Target, a bacterial ABC transporter: MATENKGDLSMAPAFRCTGLIKSYPGFRLGPLDMELEPGVVLGFIGPNGSGKTTTMRCLSGLVRPDAGDVELCGRAVDHADPHWKADVAIVTHRQPFYENWSGARNLAFLAKFYPAWSADTAAALAQRFDLALGTRVRNLSRGNRAKLGIVAALAAGPRLLLLDEPTAGLDPVVRDDVLSVLFDLLESGDRTVFYSTHILSDIGRLADELAFLVDGQVVLRQPVDDLVENWRSITFRLSGEQPELTGAVYCERSGDDGRTISCDGDLTAAHLGELGAEHIRPTPMGIDEIAVHIMKGGYHVAADQG

Starting design, a 65-residue minibinder: RDRNRKIRSMPYELFDLFQYAIDQLQEIEERSDDGDGDDDRAIKALRELIRILVRLMEKLLDRID

Predicted complex (target, then binder):
């Protein structure tokens, strides 16, 4: 059976940005060229100040980029016509509720603006979170406001879910509750998610792919399985200057001749041996170490172990 | 007919402004300390704007239905 579906917008990327640039004093995001396929959960990892929130704000239409184009679910982002927003929901650490109303009143109000709103989803998630929907939002704890934000975003029925540090500032129990709900929801594979965080433990279990943002640029994007299976820390001894090693994203020197590199498996012991390296010892890396080395990169000198 | 399309879009344009106003209010509240008079005035103004936007959006949605 032929599988190509011409004209079916379900095959369009959930988002695409092309040449996206946004500048502030002392910081520049981009140019970014990035897209997300439907059904994929993408973790967007970077240190604070790397441009994660700026990227999310441009994709959500809260901020107009200085250059480039954004498409959401096959539609160009048009600030004069907000109908594209029905397909996208964003969760941040700030929740857009009218504080004088109860959670229930806020959800009923929001439902008027989202054609795909599911009252059943809202009720099920509120029950799962044990939310007091009769309580005014101003009287909810920070954790319960965050949970209500998740309820609203998921009940809106989005084709693309943008999560901007959704657990930031929450205590560990609330964080675990939120991540549990997200994990269960995303395991079905029907949702498309762009999840920005500086905390890898939040997303390493959920994501299909990780993209790493450093100083306004995506420096690497790979499937989580490739990161877990292929990346190696390789220690060796090498006299003299180390040549540039294609594929190494982190290099560390110990003493005069000791070297440690981090790479995705393209650099082999045979290649290192041809360069004069001795005592070559590859070991698997944990995903947390891989992420740190990708984000730090460059050449480093190890502290003396003695 | 074209007028009806513009009338039906107006509550959603106001909803966009409502969301922006709440985001701005929360940003100021997060950085503000007690005793900053300019921030206190901005907070009060944003709260009043949000109340007005809610009333207007609800009235427009009722007239469309």
């Amino acid at each position: 059976m032929a599988t190509e579906n011409k004209g079916d917008l379900s095959m369009a990327p959930a988002f695409r940005c092309t040449g996206l640039i946004k500048s502030y004093p002392g910081f520049r995001l981009g140019p970014l060229d990035m897209e997300l396929e439907p059904g994929v959960v993408l973790g967007f990892i970077g240190p604070n100040g790397s441009g994660k929130t700026t990227t999310m704000r441009c994709l959500s239409g809260l901020v107009r980029p200085d250059a480039g184009d954004v498409e959401l679910c096959g539609r160009a982002v048009d600030h004069a016509d907000p109908h594209w927003k029905a397909d996208v929901a964003i969760v941040t650490h700030r929740q857009p509720f009218y504080e004088n109303w109860s959670g229930a009143r806020n959800l009923a109000f929001l439902a008027k603006f989202y054609p795909a709103w599911s009252a059943d989803t809202a009720a099920a998630l509120a029950q799962r979170f044990d939310l007091a929907l009769g309580t005014r939002v101003r009287n909810l704890s920070r954790g319960n406001r965050a949970k209500l934000g998740i309820v609203a975003a998921l009940a809106a029925g989005p084709r693309l879910l943008l999560l901007d540090e959704p657990t930031a500032g929450l205590d560990p129990v609330v964080r675990d509750d939120v991540l549990s709900v997200l994990f269960d929801l995303l395991e079905s594979g029907d949702r498309t998610v762009f999840y920005s965080t500086h905390i890898l433990s939040d997303i390493g279990r959920l994501a299909d792919e990780l993209a790493f943002l450093v100083d306004g640029q995506v420096v690497l994007r790979q499937p989580v399985d490739d990161l877990v299976e292929n990346w190696r820390s390789i220690t060796f001894r090498l006299s003299g200057e180390q040549p540039e090693l294609t594929g190494a994203v982190y290099c560390e020197r110990s003493g005069d001749d000791g070297r440690t590199i981090s790479c995705d498996g393209d650099l082999t012991a045979a290649h290192l041996g041809e360069l004069g390296a001795e005592h070559i010892r590859p070991t698997p890396m944990g995903i947390d170490e891989i992420a740190v080395h990708i984000m730090k990169g460059g050449y480093h000198v190890a502290a003396d172990q003695g | 007919r074209d007028r009806n399309r513009k009338i039906r879009s107006m509550p959603y344009e106001l909803f966009d402004l409502f969301q922006y106003a709440i985001d701005q209010l929360q940003e100021i509240e997060e950085r503000s300390d007690d005793g900053d008079g300019d921030d206190d005035r901005a907070i009060k103004a944003l709260r009043e704007l949000i109340r007005i936007l809610v009333r207007l959006m609800e009235k427009l949605l009722d007239r469309i239905d």

Two binder helices face a site that includes the target's Arg94–Trp101 loop and a helix bearing Arg105, Phe109, Lys112 and Phe113. Target residues Arg57, Pro82, His83 and Lys85 also line it. Every structure and binding outcome described here is computed, not measured.

## Candidate 1

What does D23R+Q26K+E30R, on the binder's first helix, do?

Prediction: It ranks far worse. In the starting design, binder Asp23 forms salt bridges with target Arg57 and Arg94, while binder Gln26 and Glu30 also engage Arg94. The mutant cannot be placed reliably, but repulsion between its new positive charges and these arginines is a likely cause.

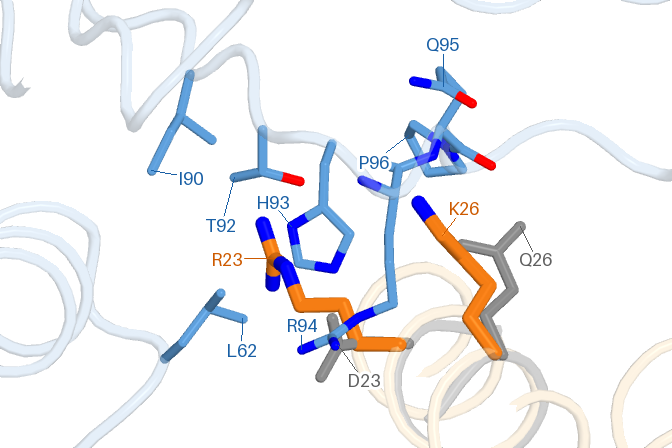
Q26K and D23R overlaid on the earlier pose near target Arg94 and Gln95, with old side chains gray, new ones orange and target residues blue. Dashes in these pictures mark polar contacts in a single prediction; only those that persist from model to model count as bonds in the text.

## Candidate 2

How does Y12F+I22V+E27V fare on the same helix?

Prediction: It ranks worse. The new side chains still meet target Phe113, Pro96 and Arg94, respectively, but binder Arg47 loses its salt bridge to target Glu99. No single mutation can be blamed.

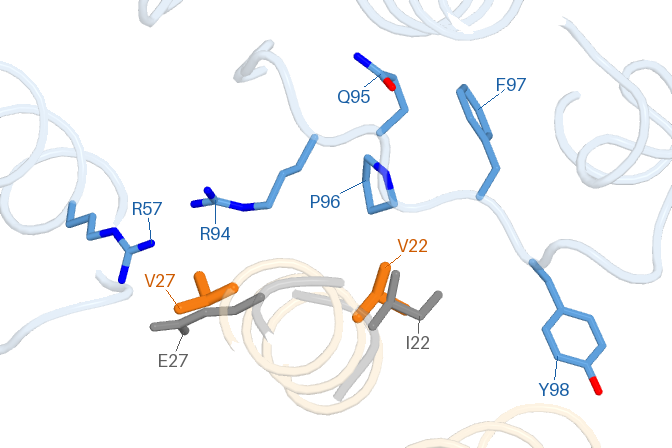
I22V and E27V near target Arg94 and Pro96.

## Candidate 3

What follows from neutralizing a first-helix acid with D16Q?

Prediction: Predicted binding is essentially unchanged. Glutamine stays against target Lys85 without aspartate's salt bridge, suggesting that this charge pair contributes little. The starting sequence remains the working design.

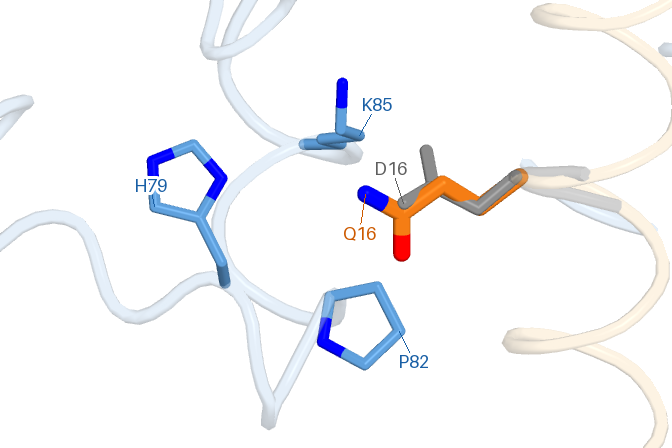
D16Q beside target His79, Pro82 and Lys85.

## Candidate 4

What happens with E58Y on the second helix?

Prediction: It is predicted to impair binding. Binder Glu58 pairs with target Arg105 and rests against Phe109, whereas tyrosine finds no lasting contact.

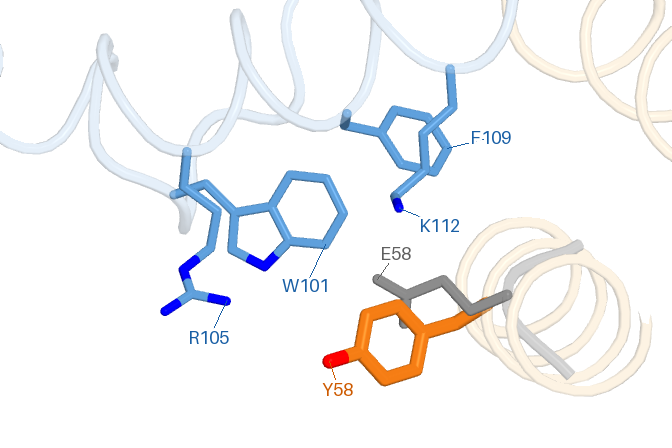
E58Y near target Arg105 and Phe109.

## Candidate 5

How does P11A in the first helix compare?

Prediction: It ranks better and becomes the working design. Both residues only graze target Phe113. However, binder Tyr12 gains a hydrogen bond to that residue's backbone, while binder Phe18 leaves target Phe109. Removing proline's backbone constraint may let the helix settle differently.

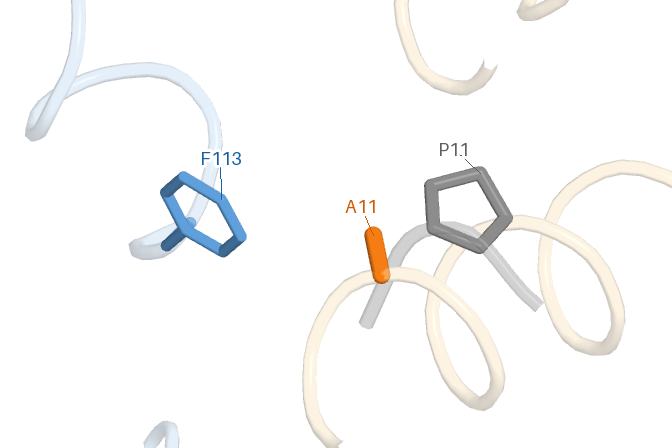
P11A beside target Phe113.

## Candidate 6

What does S9Y+E27Q+L61I, spanning both helices, do?

Prediction: Predicted binding is reduced. Binder Tyr9 meets target Pro82 and His83 more fully than serine and hydrogen-bonds to the Ala80 backbone. But binder Gln27 only brushes target Arg94, Ile61 lacks leucine's contact with target Phe113, and binder Arg47 parts from target Glu99. The losses may outweigh the gains, though the mutations' effects cannot be separated.

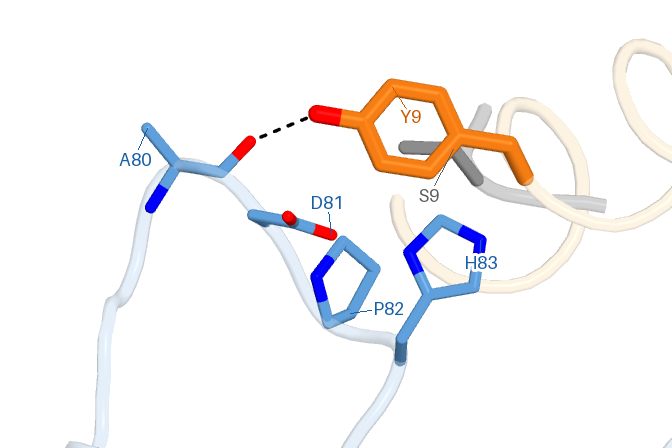
S9Y near target Ala80, Pro82 and His83.

## Candidate 7

What comes of shortening the second-helix acid with E58D?

Prediction: It ranks worse. In the working design, Glu58 lies against target Trp101 and Phe109 and pairs with Arg105. Aspartate gives these up and pairs with target Lys112 instead, so charge alone seems insufficient.

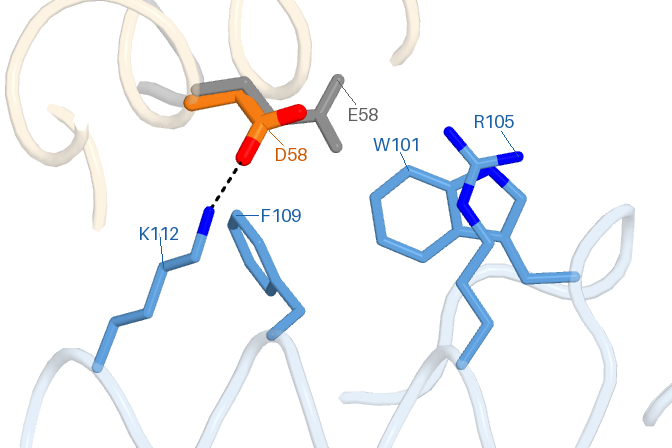
E58D near target Arg105 and Lys112.

## Candidate 8

And E58F at the same position?

Prediction: Predicted binding is reduced. Phenylalanine keeps contact with target Trp101 and Phe109 but cannot form a salt bridge with Arg105. Tyrosine and aspartate also lose that bridge, suggesting that glutamate's reach and charge matter together.

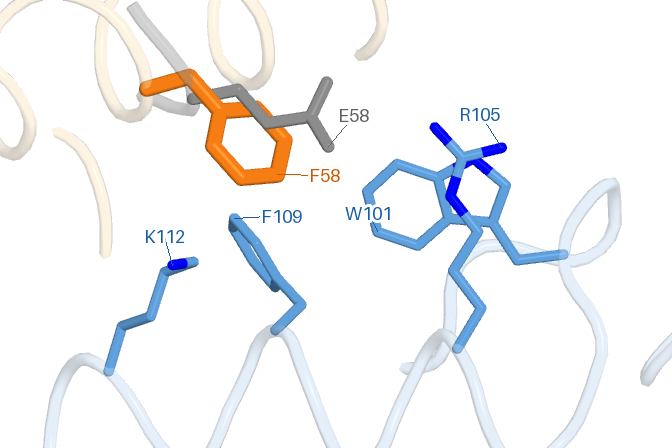
E58F near target Trp101, Arg105 and Phe109.

## Candidate 9

How does a polar ring in the first helix, I22H, fare?

Prediction: It is predicted to improve binding and is carried forward. Like isoleucine, histidine sits against target Pro96, but it adds a hydrogen bond to the Gln95 backbone. Binder Phe18 shifts from target Tyr98 to Phe97. This fit to the loop plausibly offsets the salt bridges lost from binder Asp23 to target Arg94 and from binder Arg47 to target Glu99.

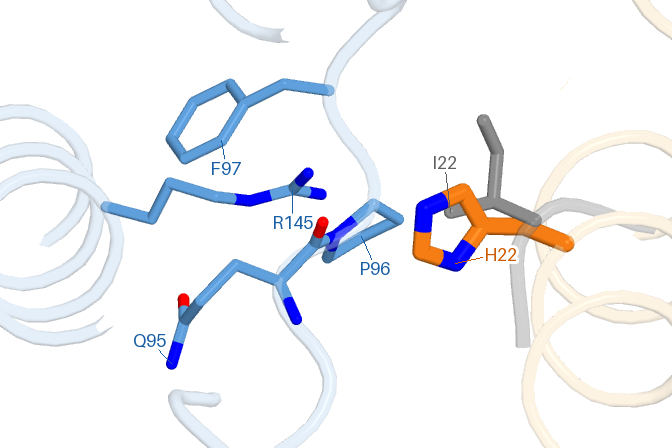
I22H beside target Gln95 and Pro96.

## Candidate 10

What is the effect of S9A+H22Y+L61F across both helices?

Prediction: Predicted binding is improved, giving a new working design. Binder Ala9 settles against target Pro82, which serine only skims. Tyr22 trades histidine's backbone bond for a hydrogen bond to target Glu99 and lies along Arg94, Gln95 and Pro96. Phe61 keeps leucine's contacts with target Lys112 and Phe113. Binder Arg5 and Tyr12 also gain contact with target His83. This comparison alone cannot apportion the credit.

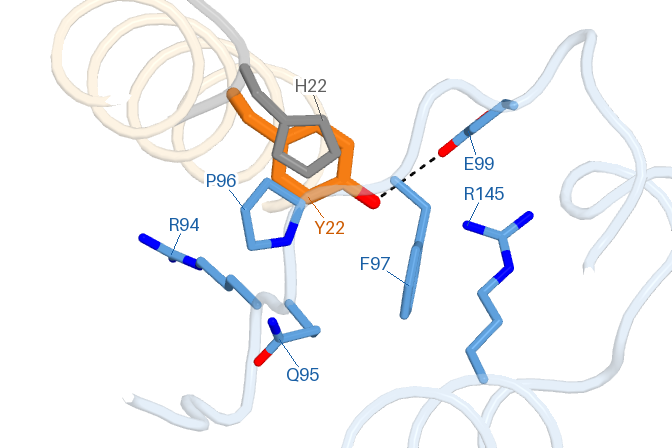
H22Y near target Arg94, Pro96 and Glu99.

## Candidate 11

What does a nonpolar first-helix substitution, D23L, do?

Prediction: It ranks about the same and is not kept. Leucine loses the salt bridge to target Arg57 and scarcely reaches Arg57 or Arg94. The bridge therefore appears dispensable here.

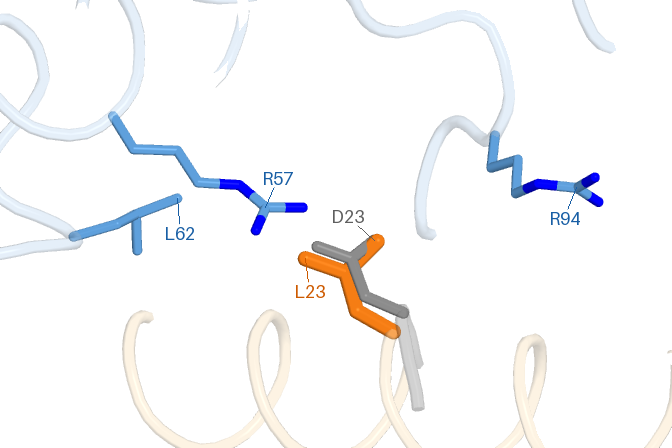
D23L near target Arg57, Leu62 and Arg94.

## Candidate 12

What if Y22H restores histidine on its own?

Prediction: Predicted binding is about unchanged, and Tyr22 stays. Histidine bonds to the target's Gln95 backbone instead of Glu99 and still touches Pro96. Either ring seems to serve, so candidate 10's gain probably comes from S9A, L61F or both.

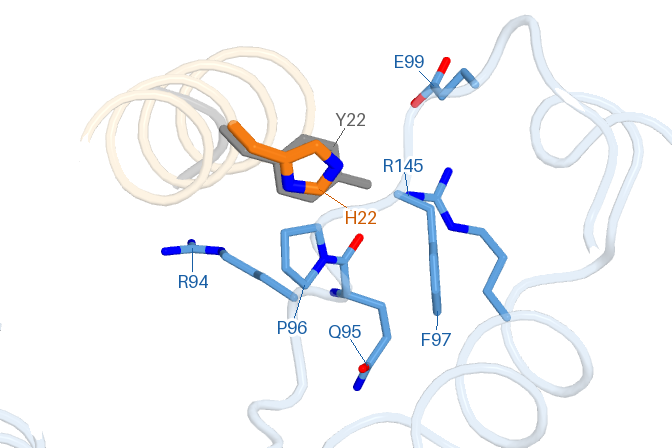
Y22H near target Gln95, Pro96 and Glu99.

## Candidate 13

How does F18Y+Q19T+R51K, involving both helices, compare?

Prediction: It ranks about level and is not adopted. Binder Tyr18 keeps phenylalanine's contact with target Pro96 and adds hydrogen bonds to the Pro96–Tyr98 backbone. Meanwhile, Thr19 loses glutamine's contacts with target Leu62 and Pro96, and Lys51 makes less contact with target Tyr98 than arginine does. Gains and losses may cancel.

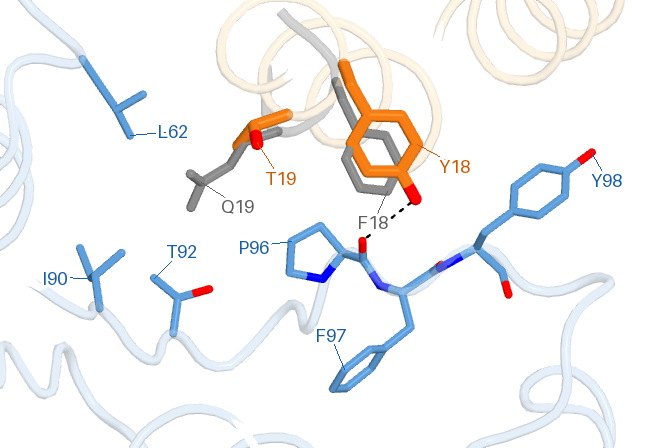
F18Y and Q19T near target Leu62, Pro96, Phe97 and Tyr98.

## Candidate 14

What follows from R5H, early in the first helix?

Prediction: Predicted binding hardly changes, so Arg5 remains. Histidine gives up the salt bridge to target Asp81 but keeps the contacts with His83 and adds a hydrogen bond there, perhaps an even trade.

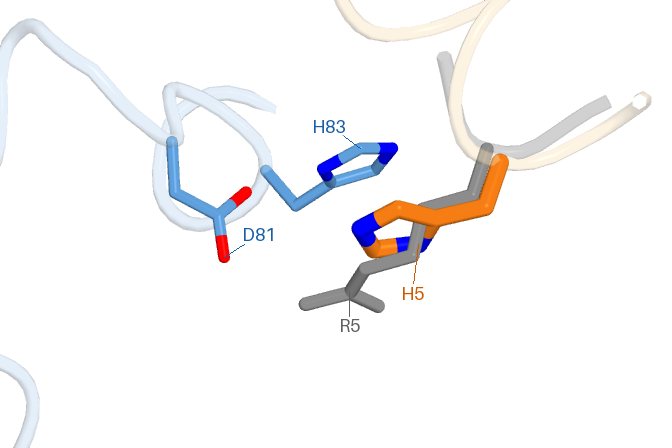
R5H beside target Asp81 and His83.

## Candidate 15

What does F18Y+Q26W+E29M do on the first helix?

Prediction: It ranks about the same, and the working design stands. Binder Tyr18 again bonds to the target loop's backbone, Trp26 meets target Arg94 as glutamine does, and position 29 remains without a stable partner. Binder Gln19, Tyr22 and Arg51 lose some packing, which may offset the new bonds.

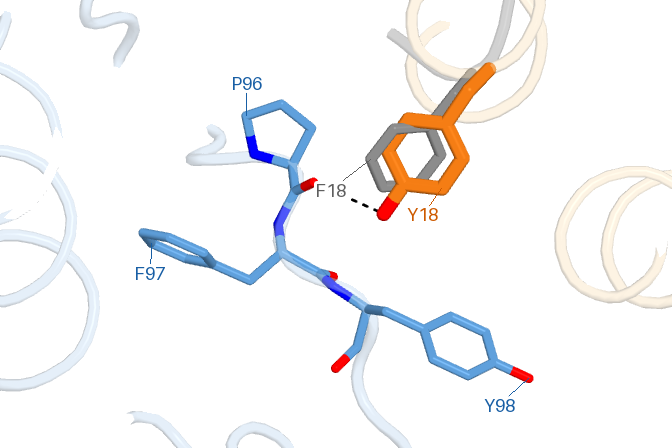
F18Y beside target Pro96, Phe97 and Tyr98.

## Candidate 16

How does a smaller, branched side chain, F18I, fare?

Prediction: Predicted binding is greatly reduced. Binder Phe18 nestles against target Pro96 and Phe97, whereas isoleucine holds no consistent contact. Binder Arg5 and Tyr12 also lose interactions with target His83, suggesting that the ring helps seat the whole first helix.

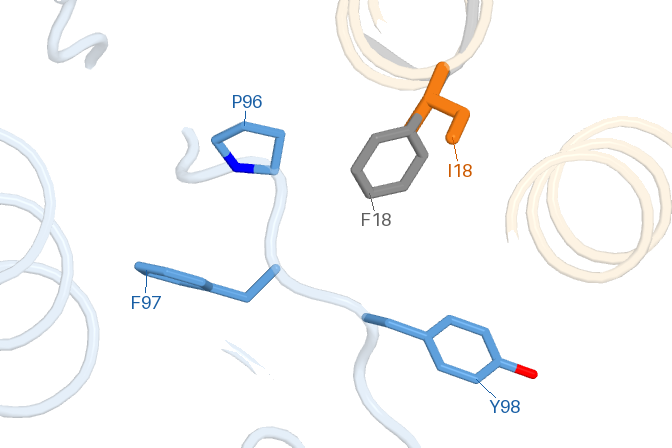
F18I beside target Pro96, Phe97 and Tyr98.

## What the target favors

Candidate 10 is the best overall. It carries S9A+P11A+I22Y+L61F relative to the start, ranks far better, and has a confidently predicted interface.

Final sequence: RDRNRKIRAMAYELFDLFQYAYDQLQEIEERSDDGDGDDDRAIKALRELIRILVRLMEKLFDRID

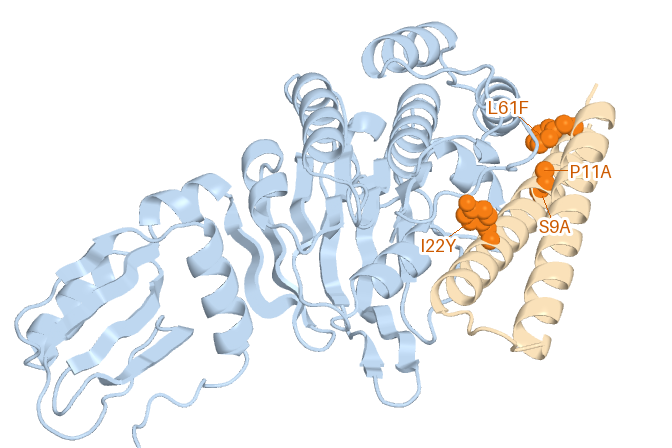
The final complex, with the target pale blue, the binder pale orange and side chains that differ from the start as orange spheres.

The predictions favor an aromatic ring at binder position 18 and a hydrogen-bonding ring, histidine or tyrosine, at 22, both against the target loop around Pro96. They favor glutamate at 58 to reach target Arg105, and alanine over proline at 11. Binder Tyr12, Phe15, Met57 and Phe61 supply bulky packing around target Phe113, although their separate contributions are untested. Binder Ala9 and Phe61 are supported only as a pair.

The salt bridges at binder positions 5, 16 and 23 each appear replaceable. The predictions disfavor making positions 23, 26 and 30 positive together, exchanging the ring at 18 for isoleucine, and replacing Glu58 with a shorter acid or an aromatic residue.